The target was ribonuclease P protein component 4, from Archaea.

Target sequence: MARKLRQAKIKRIAAERMQILLNEAFKVYRRDIRLASRYVSLAFEISKRSRVKMPKLLKYVLCRKCGSFLVPGLTMSTRIVSSPHRYVEIRCLNCGNVRRIPLK

Starting nanobody, numbered sequentially: EVQLVESGGGLVQPGGSLRLSCAASDYTSRITAMGWYRQAPGKGREFVAAIINSGSTNYADSVKGRFTISRDNSKNTVYLQMNSLRAEDTAVYYCAAIDRRYKVPSYWGQGTQVTVSS

The two are predicted to dock like this:
Amino acid sequence: MARKLRQAKIKRIAAERMQILLNEAFKVYRRDIRLASRYVSLAFEISKRSRVKMPKLLKYVLCRKCGSFLVPGLTMSTRIVSSPHRYVEIRCLNCGNVRRIPLK
Amino acid sequence: EVQLVESGGGLVQPGGSLRLSCAASDYTSRITAMGWYRQAPGKGREFVAAIINSGSTNYADSVKGRFTISRDNSKNTVYLQMNSLRAEDTAVYYCAAIDRRYKVPSYWGQGTQVTVSS
């Protein structure tokens, strides 16, 4: 019982911390991109150590290959590709990794 | 701590060429990539080109085939060769360097103006 209760508490705290860090990153990224990047990296580290799934937003703002904080026009570029299917192509400008998200 | 100085901007006619230079005054092993960004009046800053330490390059789709980024390791200098210039390339061009720890552009130059006008 104590082990399972402690594990559940740890996971709840980890989820809260990740969300707080993401919120702080979005508040500051325009004035201090380095600080925002550190917040995103810390949220990622918490996800890995606690084995709590990343919030959806973290998955979109983190380059899974190199760990870069993805900011449109700064560390990532996007384009819409129409053939053979419509999708958004997201390119990490730090490492060149490409991610594709289908469009409806 | 790392200071970047751009040069080579100017006025050019459409179809012309310019070569921008960016010298790093304090080279350090902490720099993993250098690149160019530009900002037109009333618009946000946009990525143009980058070169990482391995020599691999990345370009914005709008400049691919016309611009070439290169590096001279002996001078800690990065260049942007801009060919077939168009009016929409008019902007202030900024050099930036990515710090290994932050993985984002961490050092910026003051900018150099490029104007493409007939």
């Amino acid at each position: 019982m104590a082990r399972k209760l402690r594990q559940a508490k740890i996971k709840r705290i980890a989820a809260e911390r990740m969300q707080i860090l993401l919120n702080e990153a979005f508040k500051v990224y325009r004035r201090d991109i380095r600080l925002a990047s550190r917040y995103v990296s810390l949220a990622f580290e918490i996800s890995k150590r606690s084995r709590v799934k990343m919030p959806k937003l973290l998955k979109y703002v983190l380059c899974r290959k190199c760990g870069s904080f993805l900011v449109p026009g700064l560390t990532m570029s996007t384009r819409i590709v129409s053939s053979p299917h419509r999708y958004v192509e997201i390119r990490c400008l730090n490492c060149g990794n490409v991610r594709r998200i289908p469009l409806k | 701590e790392v200071q970047l100085v751009e040069s080579g901007g100017g006025l050019v006619q459409p179809g012309g060429s310019l070569r921008l230079s960016c010298a790093a005054s304090d080279y350090t092993s902490r720099i993993t990539a250098m690149g160019w960004y530009r900002q037109a009046p009333g618009k946000g800053r946009e990525f143009v080109a980058a070169i990482i330490n391995s020599g691999s390059t990345n370009y914005a789709d709008s400049v691919k085939g016309r611009f070439t980024i290169s590096r001279d390791n002996s001078k800690n200098t990065v260049y942007l060769q801009m060919n077939s210039l168009r009016a929409e390339d008019t902007a202030v061009y900024y050099c930036a360097a990515i710090d290994r720890r932050y993985k984002v552009p961490s050092y910026w130059g003051q900018g150099t103006q490029v104007t493409v006008s007939s």

All structures and binding outcomes described here came from computation, and none was measured.

## Step 1: V104I + S106T

V104I + S106T sharply reduced predicted binding. In the binder's CDR3, V104 had rested against target I33, R34, S37 and T75, and S106 against target R34. The enlarged side chains may have crowded this helical face, but the variant could not be placed reliably. The starting nanobody remained the working design.

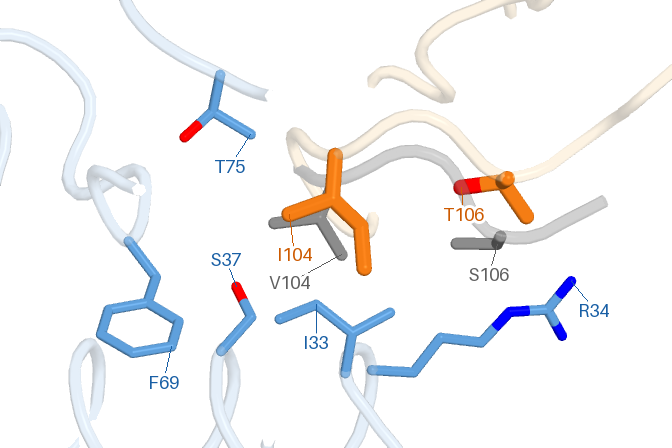
V104I + S106T beside target I33, R34, S37 and T75, with old side chains gray, new ones orange and target residues blue. Only one of the repeated predictions is pictured each time, with dashes for its possible hydrogen bonds; a bond that most other predictions lack is treated as absent in the text.

## Step 2: I98L + Y102N

Predicted binding fell steeply with I98L + Y102N, and the pair was dropped. In CDR3, I98 had touched target N94, while Y102 lay against target R34 and R38 and hydrogen-bonded through its backbone to target S37. Asparagine offers arginines much less surface than a ring, but without a dependable model neither swap could be singled out.

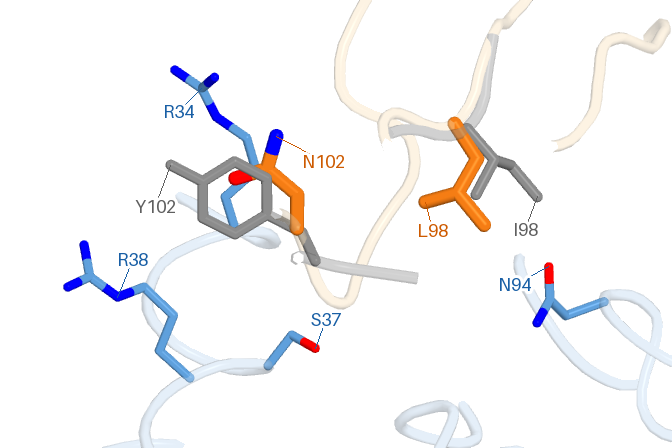
I98L + Y102N laid onto the earlier pose, near target R34, S37, R38 and N94.

## Step 3: T32A + V104L

T32A + V104L greatly reduced predicted binding and was discarded. T32 in CDR1 had only grazed target N94, whereas V104 had met several target residues. Leucine's longer reach was a plausible problem, though the binding mode was too uncertain to confirm it.

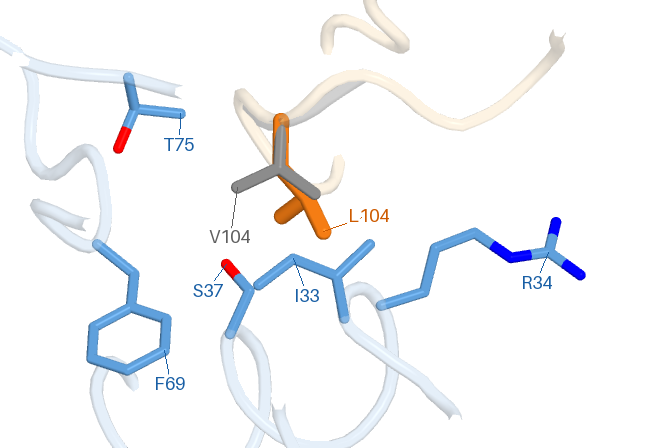
V104L laid onto the earlier pose, near target I33, R34, S37 and T75.

## Step 4: Y102S + S106I

With Y102S + S106I, predicted binding was again far lower, and neither swap was kept. Both binder positions had touched target R34, so its surroundings lost a ring and gained a branched hydrocarbon at once. No trustworthy complex emerged to show which mattered.

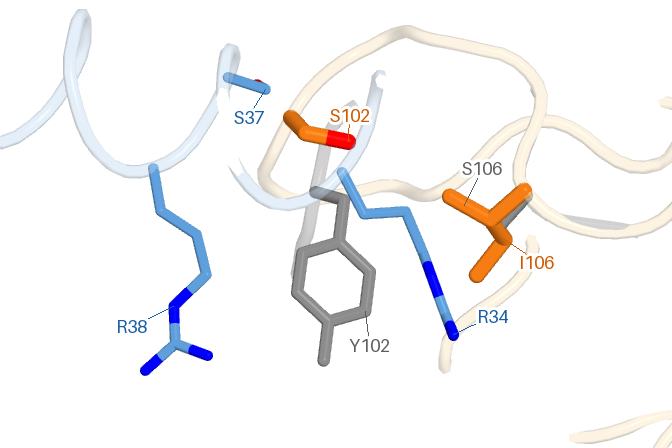
Y102S + S106I laid onto the earlier pose, near target R34, S37 and R38.

## Step 5: Y102P + Y107F

Y102P + Y107F brought a large reduction in predicted binding and was set aside. Y107 in CDR3 had merely brushed target R34. Proline at 102 removed the ring and restricted the backbone, which may have distorted the loop, although no convincing placement was found.

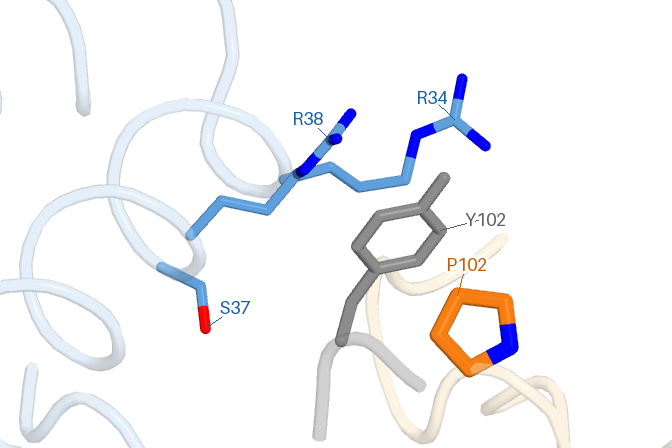
Y102P laid onto the earlier pose, near target R34, S37 and R38.

## Step 6: P105T + S106N

Predicted binding was heavily reduced by P105T + S106N, leaving the working design as it was. P105 had sat against target L74 and T75, next to the S106 contact with target R34. Losing proline perhaps loosened CDR3, but the new contacts could not be determined.

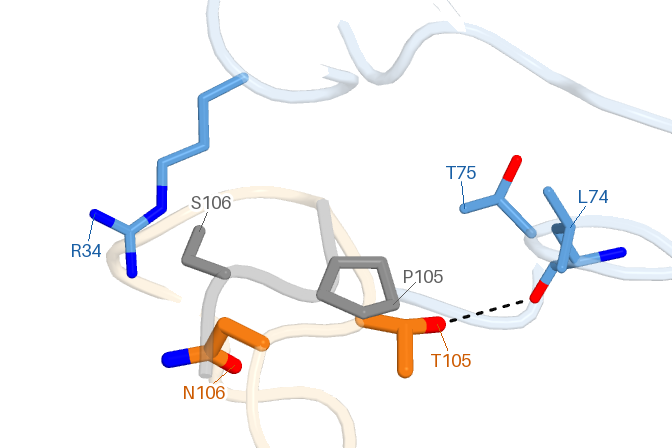
P105T + S106N beside target R34, L74 and T75.

## Step 7: N58Y + R101Y

N58Y + R101Y improved predicted binding and became the working design. In CDR2, N58 had skimmed target R91, L93 and G96, and Y58 now lay firmly against them. In CDR3, R101 had lacked a steady partner, whereas Y101 touched and hydrogen-bonded to target R38. Tyrosine suits arginine-rich surfaces, offering a flat ring and a hydroxyl without positive charge. Either swap could have supplied the gain.

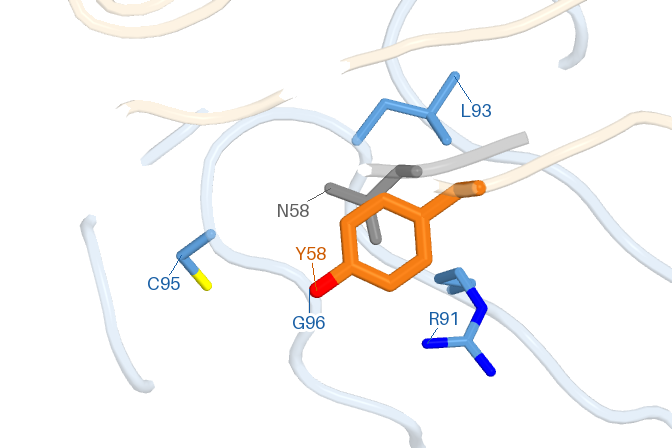
N58Y beside target R91, L93, C95 and G96.

## Step 8: Y58D + I98V

Y58D + I98V reduced predicted binding and was not retained. D58 formed a salt bridge with target R91 and a hydrogen bond to target S77, and touched target L93 but no longer G96. V98 still reached target N94. The new polar bonds may not have repaid the loss of the ring, though the shorter valine could also have contributed.

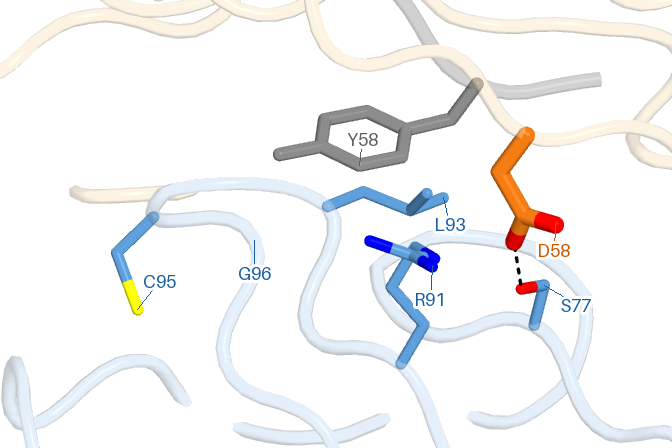
Y58D beside target S77, R91, L93 and G96.

## Step 9: A33V + I52L

Predicted binding improved with A33V + I52L, and both were carried forward. A33 in CDR1 and I52 in CDR2 had made only glancing contact with the target loop around N94. Now V33 nestled against target N94 and L52 against target C95, while framework D61 gained close contact with target R79. Together, the swaps seemed to fit the loop more snugly.

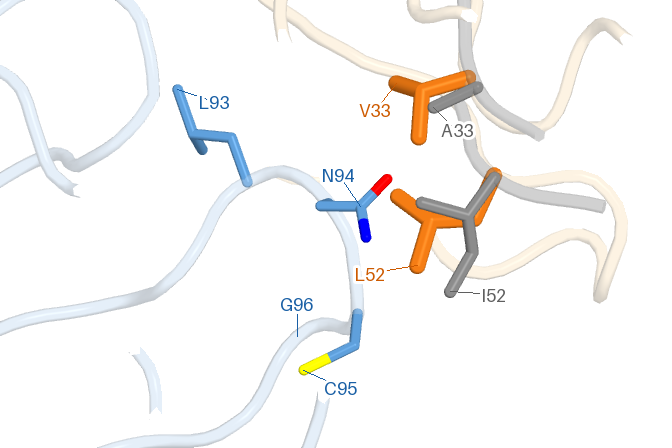
A33V + I52L beside target L93, N94, C95 and G96.

## Step 10: L52R + V104T

L52R + V104T cut predicted binding severely and was rejected. L52 had touched target C95, and V104 the target helix around R34. Both positions became more polar, but with no credible complex the cause remained open.

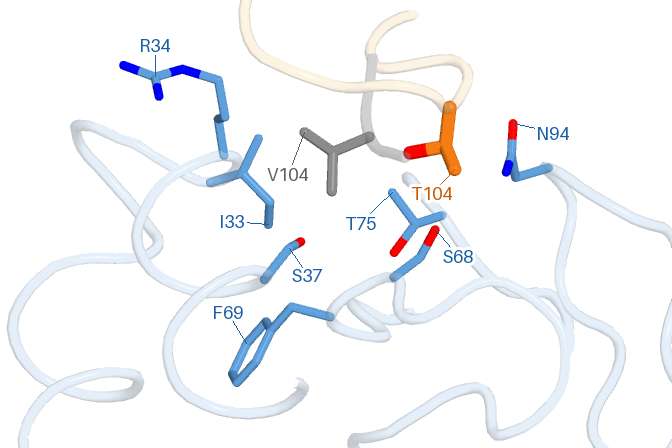
V104T beside target I33, R34, S37 and T75.

## Step 11: Y102F + S106I

Y102F + S106I left predicted binding much reduced and was also dropped. Phenylalanine kept the ring that had met target R34 and R38, losing only the hydroxyl. Isoleucine at 106, shared with step 4, was therefore a suspect, but the model was too uncertain to separate the two.

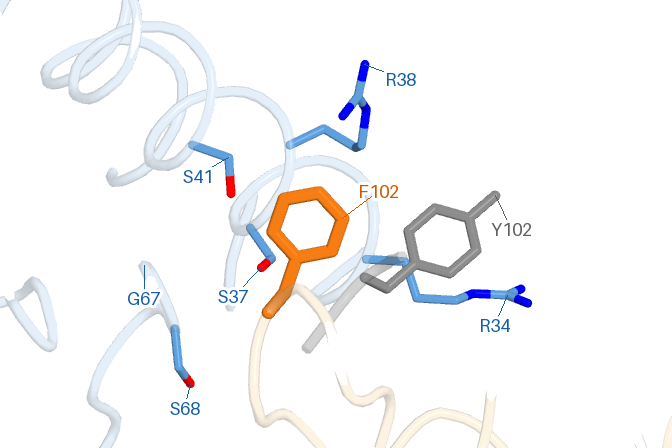
Y102F laid onto the earlier pose, near target R34, S37 and R38.

## Step 12: L52R

With L52R alone, predicted binding was essentially unchanged, and the working design kept leucine. R52 touched target C95 as L52 had, possibly through its hydrocarbon stem. This swap by itself therefore did not account for step 10.

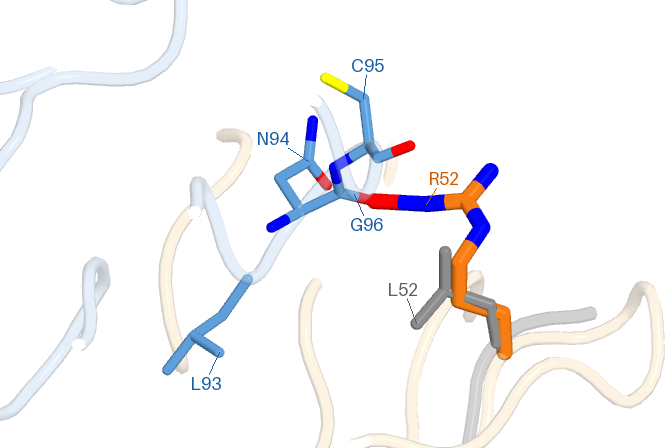
L52R beside target L93, N94, C95 and G96.

## Step 13: I98M + V104Y

I98M + V104Y reduced predicted binding markedly and was not adopted. M98 reached target L93 as well as N94. Y104 gained a hydrogen bond to target R34 but lost target T75, and the backbone bond from binder Y102 to target S37 disappeared. The bulky ring may have displaced CDR3, although methionine's role was unresolved.

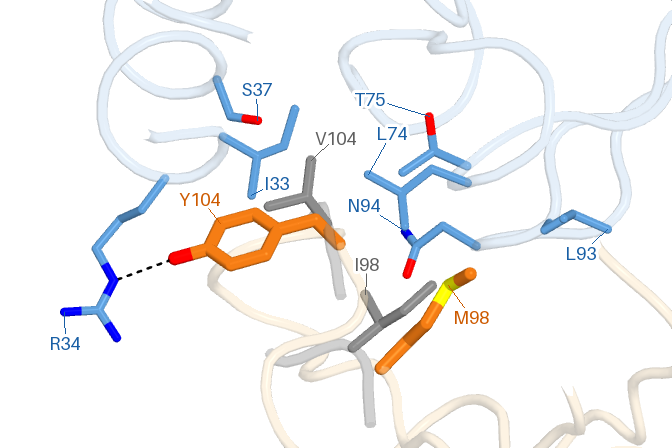
I98M + V104Y beside target I33, R34, S37, L93 and N94.

## Step 14: L52S + Y102T

Predicted binding held about level with L52S + Y102T, so the working design stood. S52 lost target C95, and T102 gave up target R34 and R38 while keeping the backbone bond to target S37. Binder I98 gained target L93, but K103 lost target G67, and P105 and W108 lost target L74. The contacts did not explain this tolerance, but the ring at 102 was evidently dispensable here.

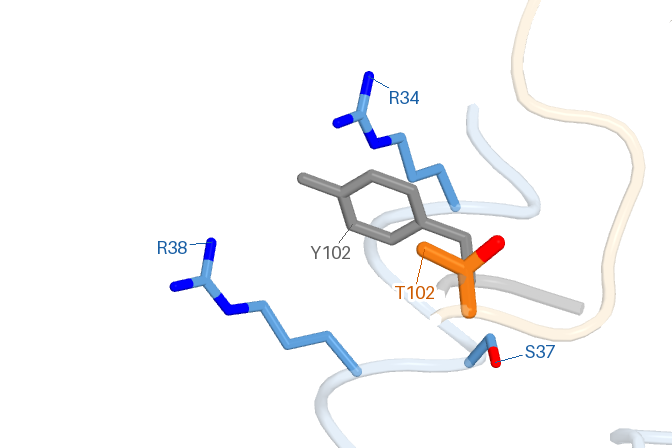
Y102T beside target R34, S37 and R38.

## Step 15: Y58G

Y58G reduced predicted binding, and tyrosine was retained. In the working design Y58 covered target R91 and G96, whereas glycine made no steady contact. This single swap supported a real contribution from the tyrosine, probably through its broad contact surface.

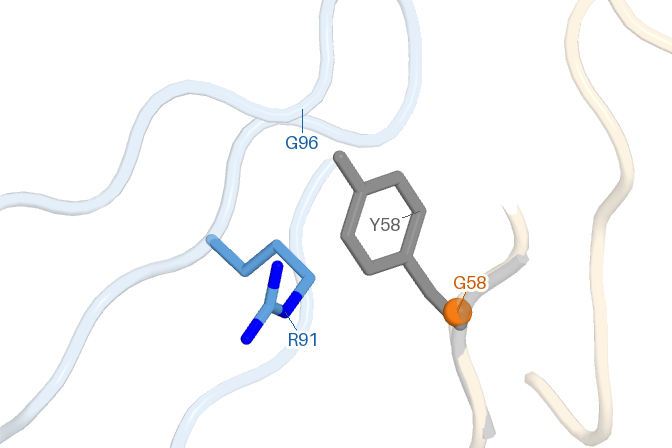
Y58G beside target R91 and G96.

## Step 16: V104T

On its own, V104T improved predicted binding and entered the working design. Threonine, similar to valine in size, kept target R34 and S37 but lost I33 and T75. Binder Y102 lost its backbone bond to target S37, while K103 left target G67 and came near the like-charged target R38.

These changes did not explain the gain, though a hydroxyl may suit the polar surroundings. Since the same swap had fared badly alongside L52R, the two effects did not simply add.

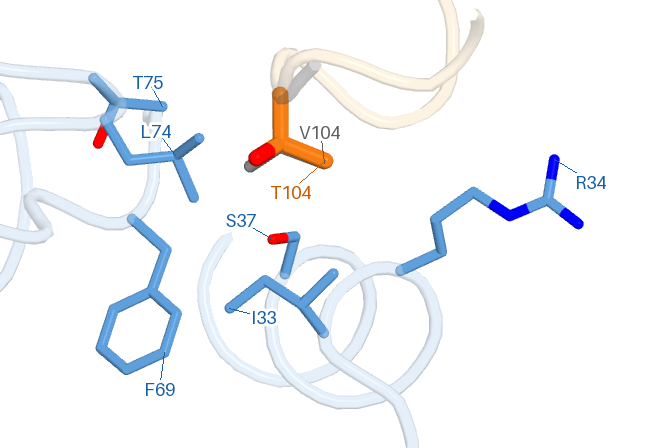
V104T beside target I33, R34, S37 and T75.

## Step 17: V33N + Y102N

V33N + Y102N caused a steep reduction in predicted binding and was discarded. N33 exchanged valine's close fit for a hydrogen bond to the backbone of target N94. N102 made a backbone bond to target S37 but lost target R34 and R38, and binder Y101 also let go of R38. Losing both tyrosines' hold on that arginine may have outweighed the new bonds.

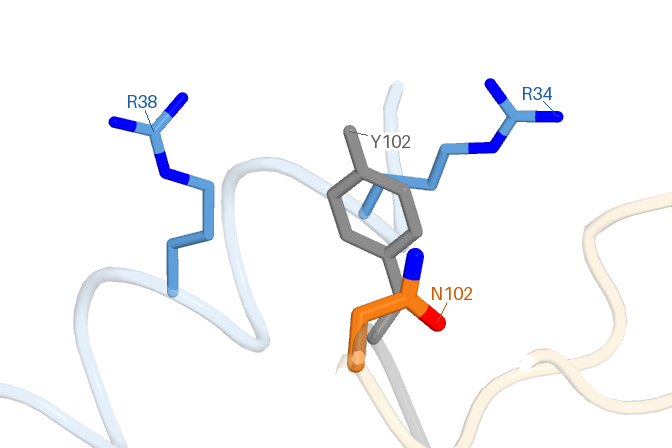
Y102N beside target R34 and R38.

## Step 18: V33E + I98V

Predicted binding dropped greatly with V33E + I98V, and neither swap was kept. Both binder positions had touched target N94. Introducing a charge there while shortening residue 98 may have spoiled the fit, but no reliable arrangement was obtained.

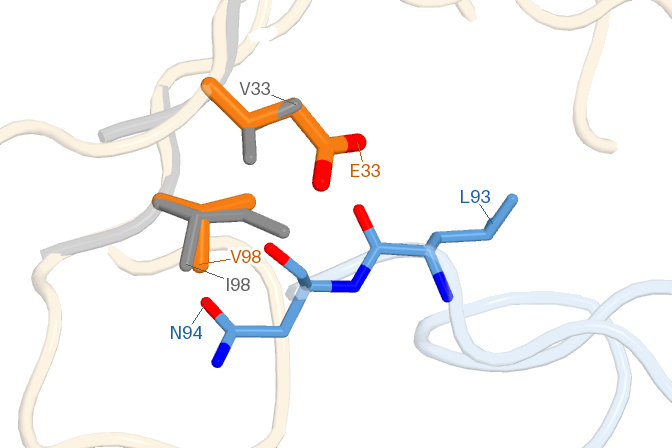
V33E + I98V laid onto the earlier pose, near target L93 and N94.

## The final design

The best design was that of step 16, carrying A33V + I52L + N58Y + R101Y + V104T. Its predicted binding was greatly improved over the start, with moderate confidence in the modelled interface.

Final sequence: EVQLVESGGGLVQPGGSLRLSCAASDYTSRITVMGWYRQAPGKGREFVAAILNSGSTYYADSVKGRFTISRDNSKNTVYLQMNSLRAEDTAVYYCAAIDRYYKTPSYWGQGTQVTVSS

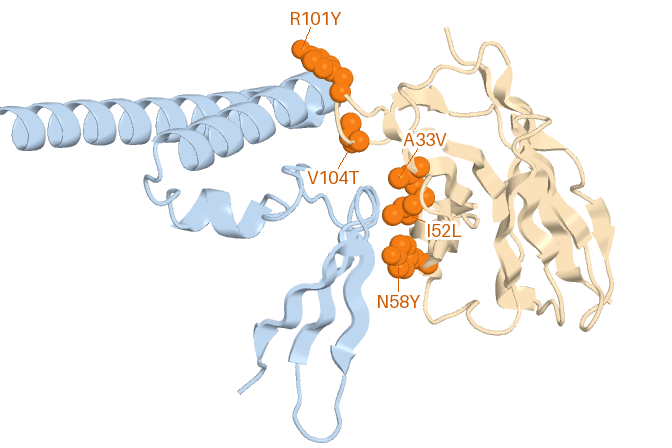
The final complex, with the target pale blue, the binder pale orange and side chains that differ from the start as orange spheres.

The predictions favored tyrosines against the target's arginines: binder Y58 at R91, and binder Y101 and Y102 at R38, with Y102 also reaching R34. The evidence was most direct for Y58. At 104, facing target R34 and S37, they favored a compact threonine. Around target N94, they favored the hydrophobic V33 and I98, while position 52 beside target C95 was permissive. Binder P105 and framework Y37 and W108 held target L74, framework F47 met target L93, and K103 bonded through its backbone to target S68, though none of these was varied alone.

The predictions disfavored glycine at 58 and the combination of R52 with T104. On the evidence of paired swaps only, they also argued against larger side chains at 104 or 106, polar ones at 33, aspartate at 58 and most replacements of Y102.